Student: What surface does this minibinder cover on the large ribosomal subunit protein bL12 C-terminal domain-containing protein from Pseudomonadota?

Target: MKPFPEALRTFLAQGTVVGDLLLPMHYATPDHFEAFQSGFRTQGLTGESLVSEADGGWHPQWYVIALSGLDDPLFIATDEADSGYPVYTAPHGAGRWDALQIAPDLATFGRLLQALAEVTDDDLESERLVRTATGSVNEYWREIFDARVEQAELEEELPTDDVPCDPDDFTSGDLMVTALGPQKLKVVQLVSQCRGLALKDALALVEAPEFQVACGVRRSLHHLIAKLEALGATVAFRPARSPGR

Starting binder: MTFLQERFIEFLGRLAELREQFFDPRELIRLYKREVKQTKRQYPEEFTEEDRAFMRREFRAFLHQ

Here is the predicted structure of the unmutated complex.
């Protein structure tokens, strides 16, 4: 991009981080601007061009100026200088680049971000600021505000010191049957289904004093545990050894 | 459980291993929100409102466990 636009230099120097996942989290720098285009304009391993005018391609005039907390590009088009560079975003990981305008120009977006940073706890004022700056609350901005509502709801549900928890509930491991109980054939049927074994092989497996039925995170196994216990079987969850444990 | 629901439970298992390293439980909420959005983007035709509700319910259980 030559010459480097002064409006872009001013915006990047501001570097405002509001904190919302869809808003800018990582800004380009003028000194490393071409490297910042890696994965969008150029392939990071080969340096080959990725730009394309095909539908859903990364357009040749598009340059990334920031990344969101989801690594979504925020970008401008070099042929829109007369408009002060409208700001766009597109979802990362969707297999195509569908641009959505989120601000009318860089200067307005910069001021909007600074104003939003000062009122993060006031959703009504934040929504008013967006409407004033951009003319509406489009789907990008609506998703940001919906996410703030969800954040507040989850924060109200944070546990207190008196909330009991099972420390193994989200641990990976093996679900073992250590006693068959009175309903052997129904247990064999479950083992056959869980392990993908023929019934003869499942019958052979359950002859051991204990045997594995499944593996995974204990929480994902709760339904299976309940089924086995309803059949009268005794189960044990054996946490897997992990490198970080 | 659906494929996406099983995948999300595996994510919570990994998050549990990182849980003791976070001083601010709001970071756990941020990681949850990131995971749900990324899952929808990777599997847009498979991702349903039932899957989203499951993920929220299980994350709430994770926070209280």
């Amino acid at each position: 991009m030559k010459p480097f636009p002064e409006a872009l230099r001013t915006f990047l120097a501001q570097g405002t981080v509001v904190g919302d996942l869809l808003l800018p989290m990582h800004y380009a720098t003028p000194d490393h601007f071409e490297a910042f285009q890696s994965g969008f304009r150029t392939q990071g391993l080969t340096g080959e061009s990725l730009v394309s005018e095909a539908d859903g391609g990364w357009h040749p005039q598009w340059y990334v100026i920031a990344l969101s907390g989801l690594d979504d590009p925020l970008f401008i088009a070099t042929d829109e200088a007369d408009s002060g560079y409208p700001v766009y975003t597109a979802p990362h990981g969707a297999g195509r680049w569908d641009a959505l305008q989120i601000a009318p120009d860089l200067a307005t977006f910069g001021r909007l971000l600074q104003a939003l940073a000062e009122v993060t706890d006031d959703d009504l004022e934040s929504e008013r600021l967006v409407r004033t700056a951009t003319g509406s609350v489009n789907e990008y901005w609506r998703e940001i505000f919906d996410a703030r509502v969800e954040q507040a709801e989850l924060e109200e549900e944070l546990p207190t010191d008196d909330v009991p928890c099972d420390p193994d509930d989200f641990t990976s491991g093996d679900l073992m049957v250590t006693a068959l109980g009175p309903q052997k054939l129904k247990v064999v049927q479950l083992v056959s289904q869980c392990r993908g074994l023929a019934l003869k092989d499942a019958l052979a497996l359950v002859e051991a004093p204990e045997f594995q039925v499944a593996c995974g995170v204990r929480r994902s196994l709760h339904h299976l545990i309940a089924k086995l216990e309803a059949l009268g079987a005794t189960v044990a969850f054996r946490p897997a050894r992990s490198p970080g444990r | 459980m659906t494929f996406l629901q099983e995948r999300f439970i595996e994510f919570l298992g990994r998050l549990a291993e990182l849980r003791e390293q976070f001083f601010d439980p709001r970071e756990l909420i941020r990681l949850y929100k990131r995971e749900v959005k990324q899952t929808k983007r990777q599997y847009p035709e498979e991702f349903t409102e039932e899957d989203r509700a499951f993920m929220r319910r299980e994350f709430r259980a994770f926070l209280h466990q």

Tutor: It covers a glutamate-rich target helix bearing L154, plus loops carrying L21, L70 and D72. All structures and binding effects here are computed, and would need confirming by experiment.

Student: What about mutating the binder's R to E at position 30 and R to A at position 41?

Tutor: R30 grazes target L21 and M25; R41 salt-bridges target D72 and touches P91. The candidate ranks worse, with no reliable pose. Losing positive charge probably suits this acidic surface poorly.

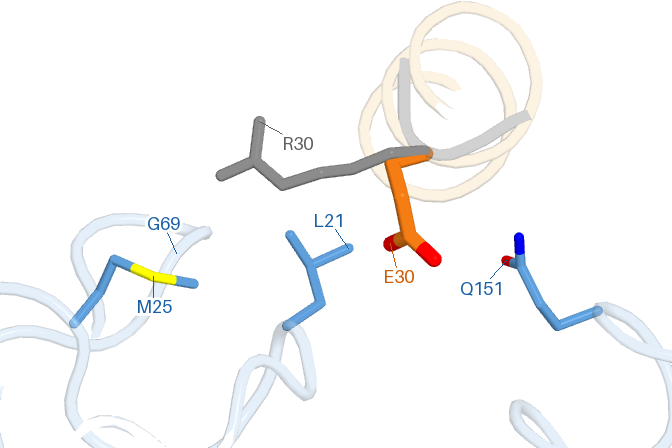
R to E at position 30 on the earlier pose, near target L21 and M25 (old side chain gray, new orange, target blue). In every panel, a dashed line is a polar contact in that particular model; a bond that most other predictions lack is treated as absent in the text.

Student: And G to V at position 13?

Tutor: G13 brushes target F170 and V217. Predicted affinity is essentially unchanged. Valine rests against both, but binder I9 loses target S220, perhaps offsetting that. The start remains the working design.

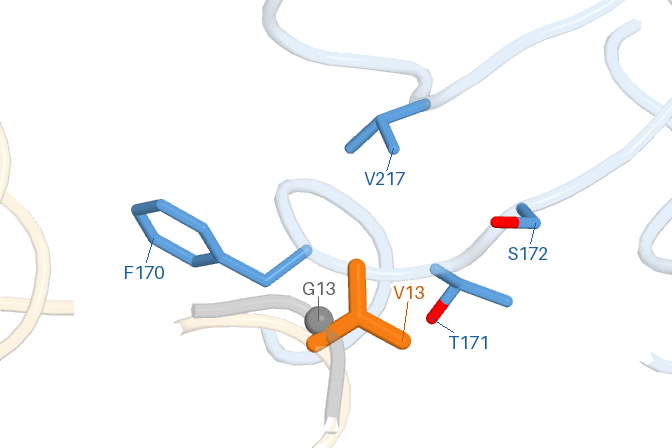
G to V at position 13, with target F170 and V217.

Student: P to I at position 25?

Tutor: P25 lies against target L158. This ranks about the same and is set aside. Isoleucine makes no lasting contact, though new salt bridges elsewhere may compensate.

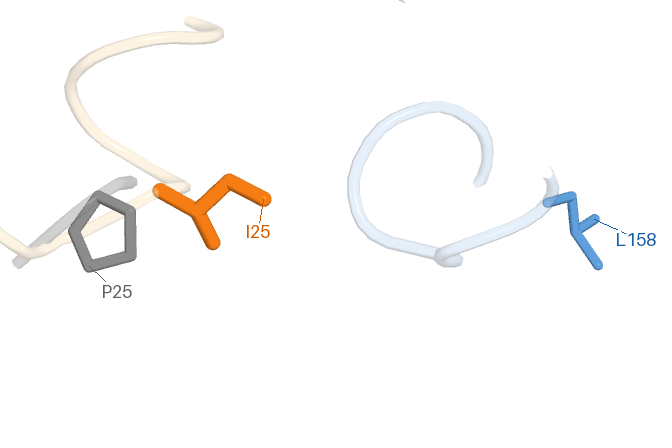
P to I at position 25, with target L158.

Student: What does K to M at position 37 do?

Tutor: K37, in the binder's second helix, touches target L21 and L70 and salt-bridges E143. Predicted affinity increases greatly, making this the working design. Methionine keeps both leucine contacts without the bridge, probably sparing the cost of burying a charge between hydrophobic residues.

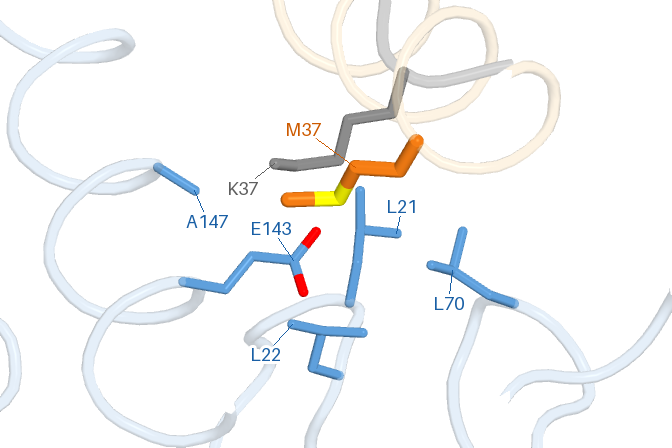
K to M at position 37, with target L21, L70 and E143.

Student: R to M at position 34?

Tutor: R34 touches target L70 and hydrogen-bonds to the backbone of G69. The ranking hardly moves, so the working design stays. Methionine meets target L21 and L70, apparently an even trade for the hydrogen bond.

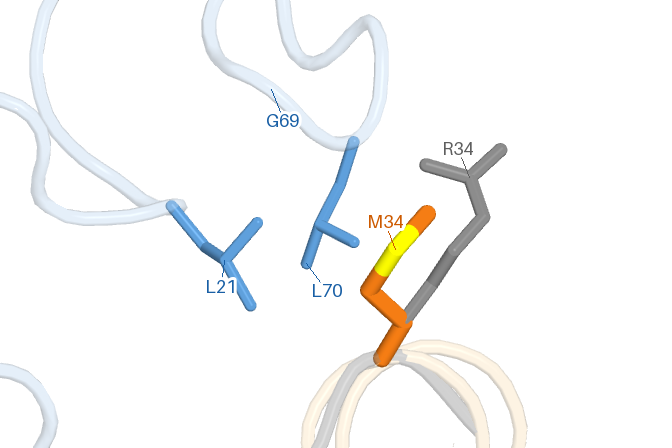
R to M at position 34, with target L21, G69 and L70.

Student: F to S at position 59?

Tutor: F59, in the third helix, sits against target L154. The candidate ranks far worse and has no dependable pose. Small, polar serine presumably removes hydrophobic support for the interface or the binder's fold.

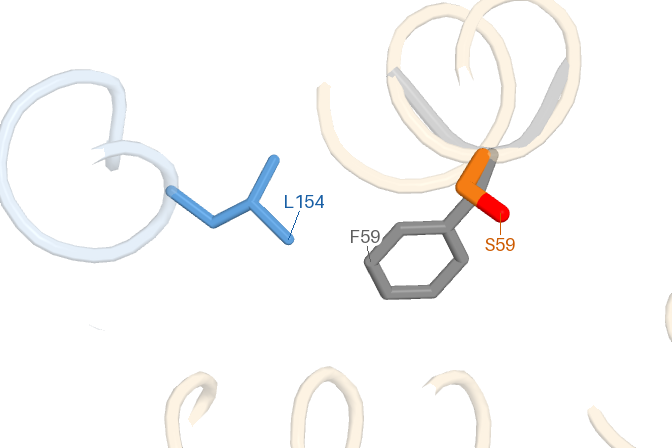
F to S at position 59 on the earlier pose, with target L154.

Student: How about F to G at position 22 with Q to I at position 38?

Tutor: Loop residue F22 has no stable target contact; Q38 touches target L70. The pair ranks better and is carried forward. Glycine makes no lasting contact, isoleucine only grazes L70, and binder R34 gains target L21. These contacts don't clearly explain the gain, and neither mutation can be credited alone.

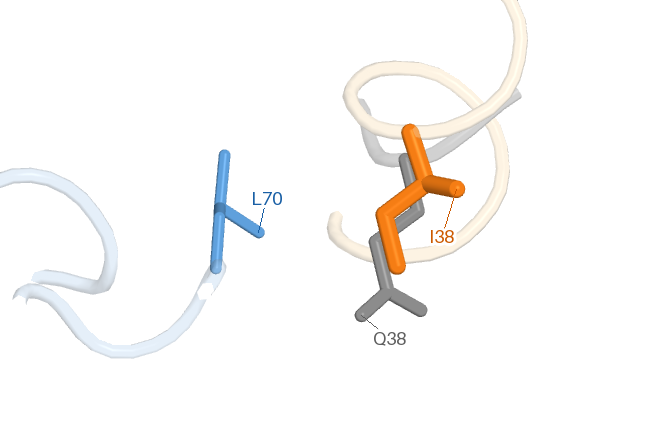
Q to I at position 38, with target L70.

Student: K to L at position 33, together with R to M at position 34?

Tutor: K33 touches and hydrogen-bonds to target Q151 and the backbone of A147; R34 contacts target L21, L70 and G69. Predicted affinity increases sharply, and both mutations join the working design. L33 lies against target E150 and Q151, and M34 against L21. Binder M37 gains target L22, and binder K40 bridges to E143. Since the mutation at 34 was neutral earlier, leucine probably contributes most, perhaps by fitting against the carbon portions of those polar side chains.

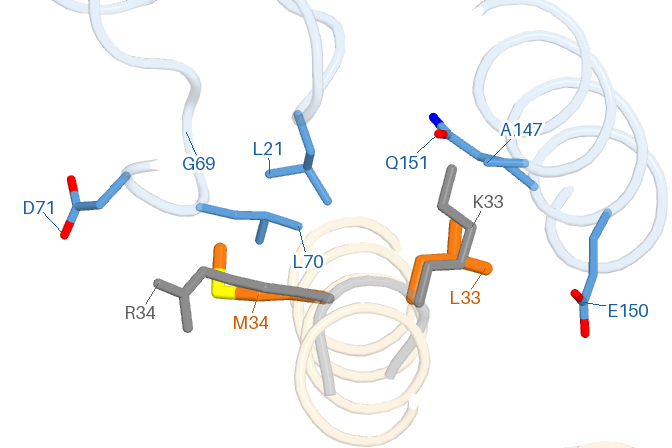
K to L at position 33 and R to M at position 34, with target L21, E150 and Q151.

Student: Y to F at position 32 and R to M at position 41?

Tutor: Y32 hydrogen-bonds to target E150 and touches L154; R41 now bridges target D72 and E143 and touches L70 and P91. This ranks far worse. F32 keeps only L154, and M41 meets target H92. Losing polar bonds to the acids is the likely cost, though the two effects can't be separated.

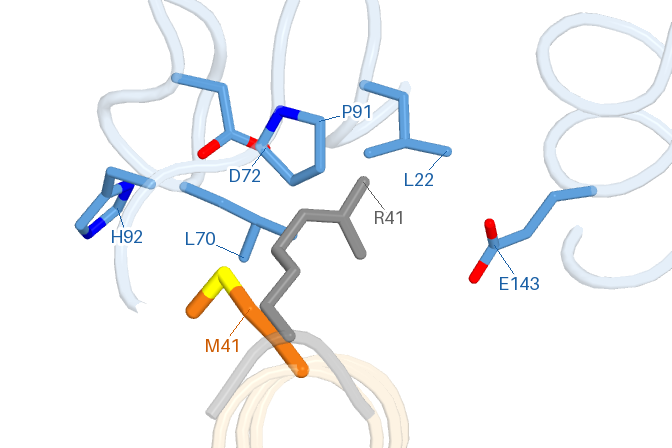
R to M at position 41, with target D72, H92 and E143.

Student: D to T at position 24?

Tutor: D24, in a loop, has no regular target partner. Predicted affinity holds about level, and the mutation isn't kept. Threonine reaches target V163 in a shifted pose, where new contacts with target R219 and E155 may balance lost bridges to E143.

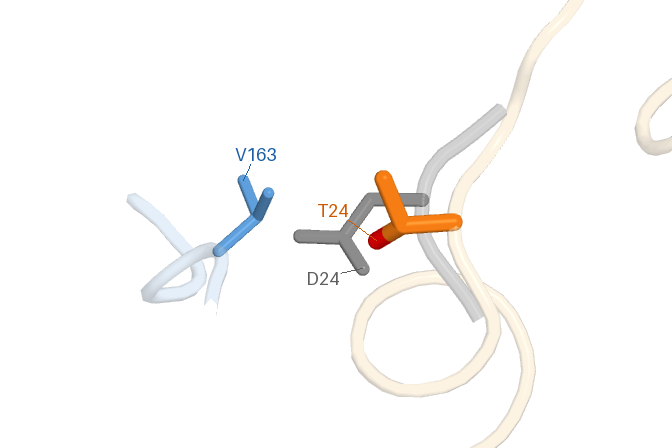
D to T at position 24, with target V163.

Student: What of Y to H at position 32 plus R to Y at position 60?

Tutor: Y32 contacts target E150 and L154; R60 touches L154 and salt-bridges target E157. Predicted affinity decreases steeply. Histidine keeps the E150 hydrogen bond and tyrosine touches E157, but neither retains L154. That loss, along with vanished bridges to E157 and E143, may be responsible.

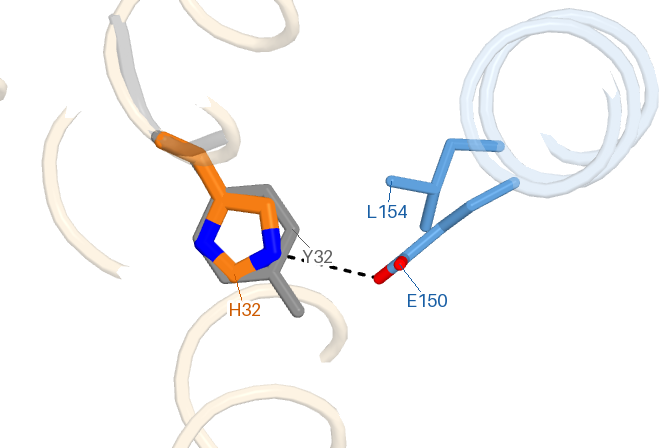
Y to H at position 32, with target E150 and L154.

Student: R to H at position 30 and R to D at position 41?

Tutor: R30 touches target L21 and hydrogen-bonds to the backbone of G19; R41 pairs with target D72 and E143. The candidate ranks worse. The pose shifts, histidine keeps only L21, and aspartate sits near D72, where like charges probably repel.

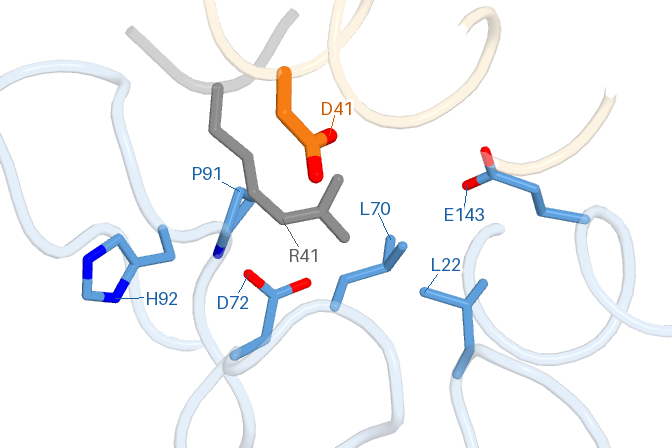
R to D at position 41, with target D72 and P91.

Student: P to M at position 25 with K to Y at position 40?

Tutor: P25 touches target L158, and K40 bridges target E143. Here predicted affinity decreases. Methionine retains L158 while tyrosine finds no steady partner, which suggests the lost bridge matters. Binder H64 also loses its hydrogen bond to target E157.

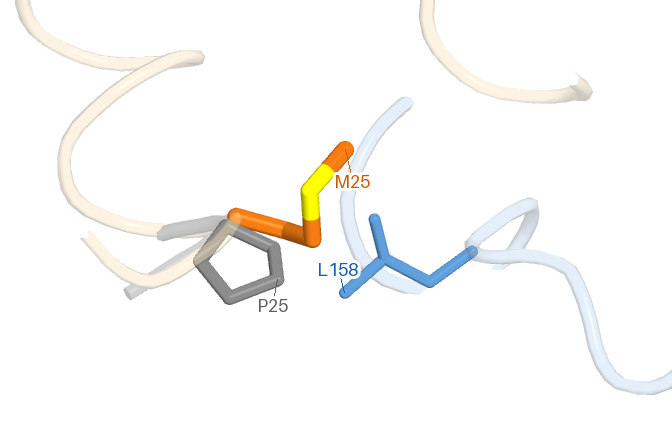
P to M at position 25, with target L158.

Student: R to Y at position 52?

Tutor: R52, in the third helix, salt-bridges target E150. This ranks far worse. The binder adopts a different pose, with tyrosine against target P91, G93 and A94 and hydrogen-bonded to the backbone of H92. The charge pair may have helped hold the earlier arrangement.

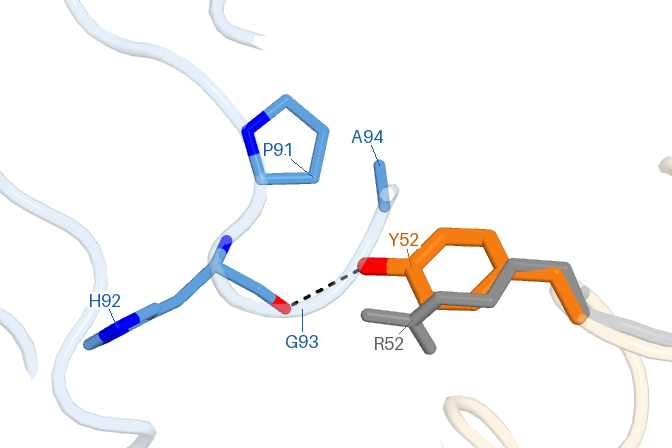
R to Y at position 52, with target P91, H92, G93 and A94.

Student: I to M at position 29 and R to L at position 41?

Tutor: I29 rests on target Q151, L154, E155 and L158; R41 bridges target D72 and E143. There is a large decrease in predicted affinity. Methionine loses L158, leucine touches only target P91, and binder L63 leaves L154 and L158. Both lost charge pairing and looser packing could contribute.

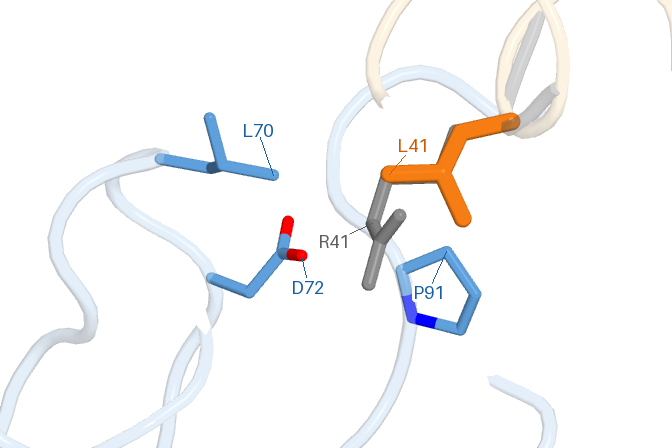
R to L at position 41, with target L70, D72 and P91.

Student: And R to N at position 52?

Tutor: R52 pairs with target E150. The candidate ranks worse. Short, neutral asparagine makes no lasting target contact, and binder K40 loses target E143. As with tyrosine, the missing bridge at 52 is a plausible cause.

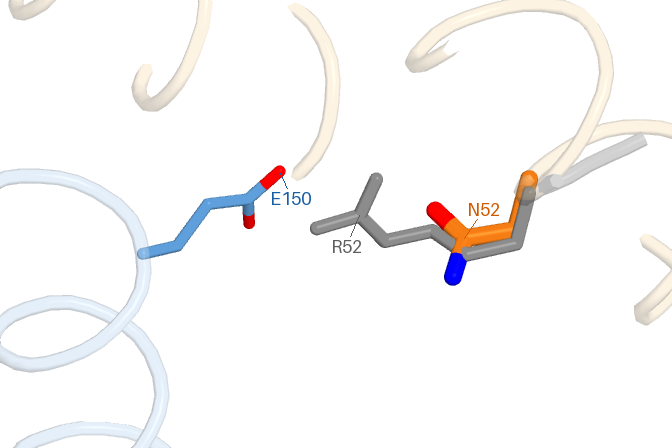
R to N at position 52, with target E150.

Student: P to L at position 25 with L to I at position 33?

Tutor: P25 meets target L158; L33 meets target E150 and Q151. Predicted affinity decreases. L25 adds target P159, but I33 loses E150, and binder H64 loses its hydrogen bond to target E157. Isoleucine's branching may fit less well, though neither mutation is isolated.

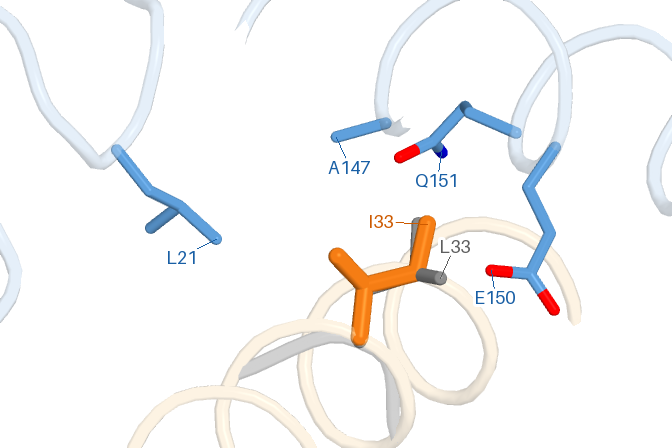
L to I at position 33, with target E150 and Q151.

Student: Which design ranks best overall?

Tutor: The working design with G22, L33, M34, M37 and I38, which ranks far better than the start.

Its sequence: MTFLQERFIEFLGRLAELREQGFDPRELIRLYLMEVMITKRQYPEEFTEEDRAFMRREFRAFLHQ

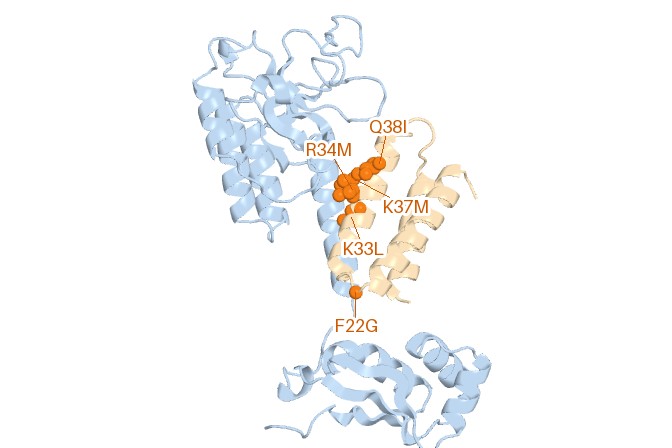
The final complex, target pale blue and binder pale orange, with side chains that differ from the start as orange spheres.

Student: So what does this target want from a binder?

Tutor: The predictions favor a hydrophobic center on the binder's second helix: methionine at 37 against target L21, L22 and L70, and probably leucine at 33 against E150 and Q151. Position 34 accepts arginine or methionine. Bulky binder residues I29, Y32, F59 and L63 cover target L154.

Around that center, they favor long, positive side chains facing the target's acids: R41 to D72 and E143, K40 to E143, R52 to E150 and R60 to E157, although only R52 is varied alone. They argue against making these positions neutral or acidic, putting a small polar residue at 59, or leaving a lysine among the target's leucines at 37.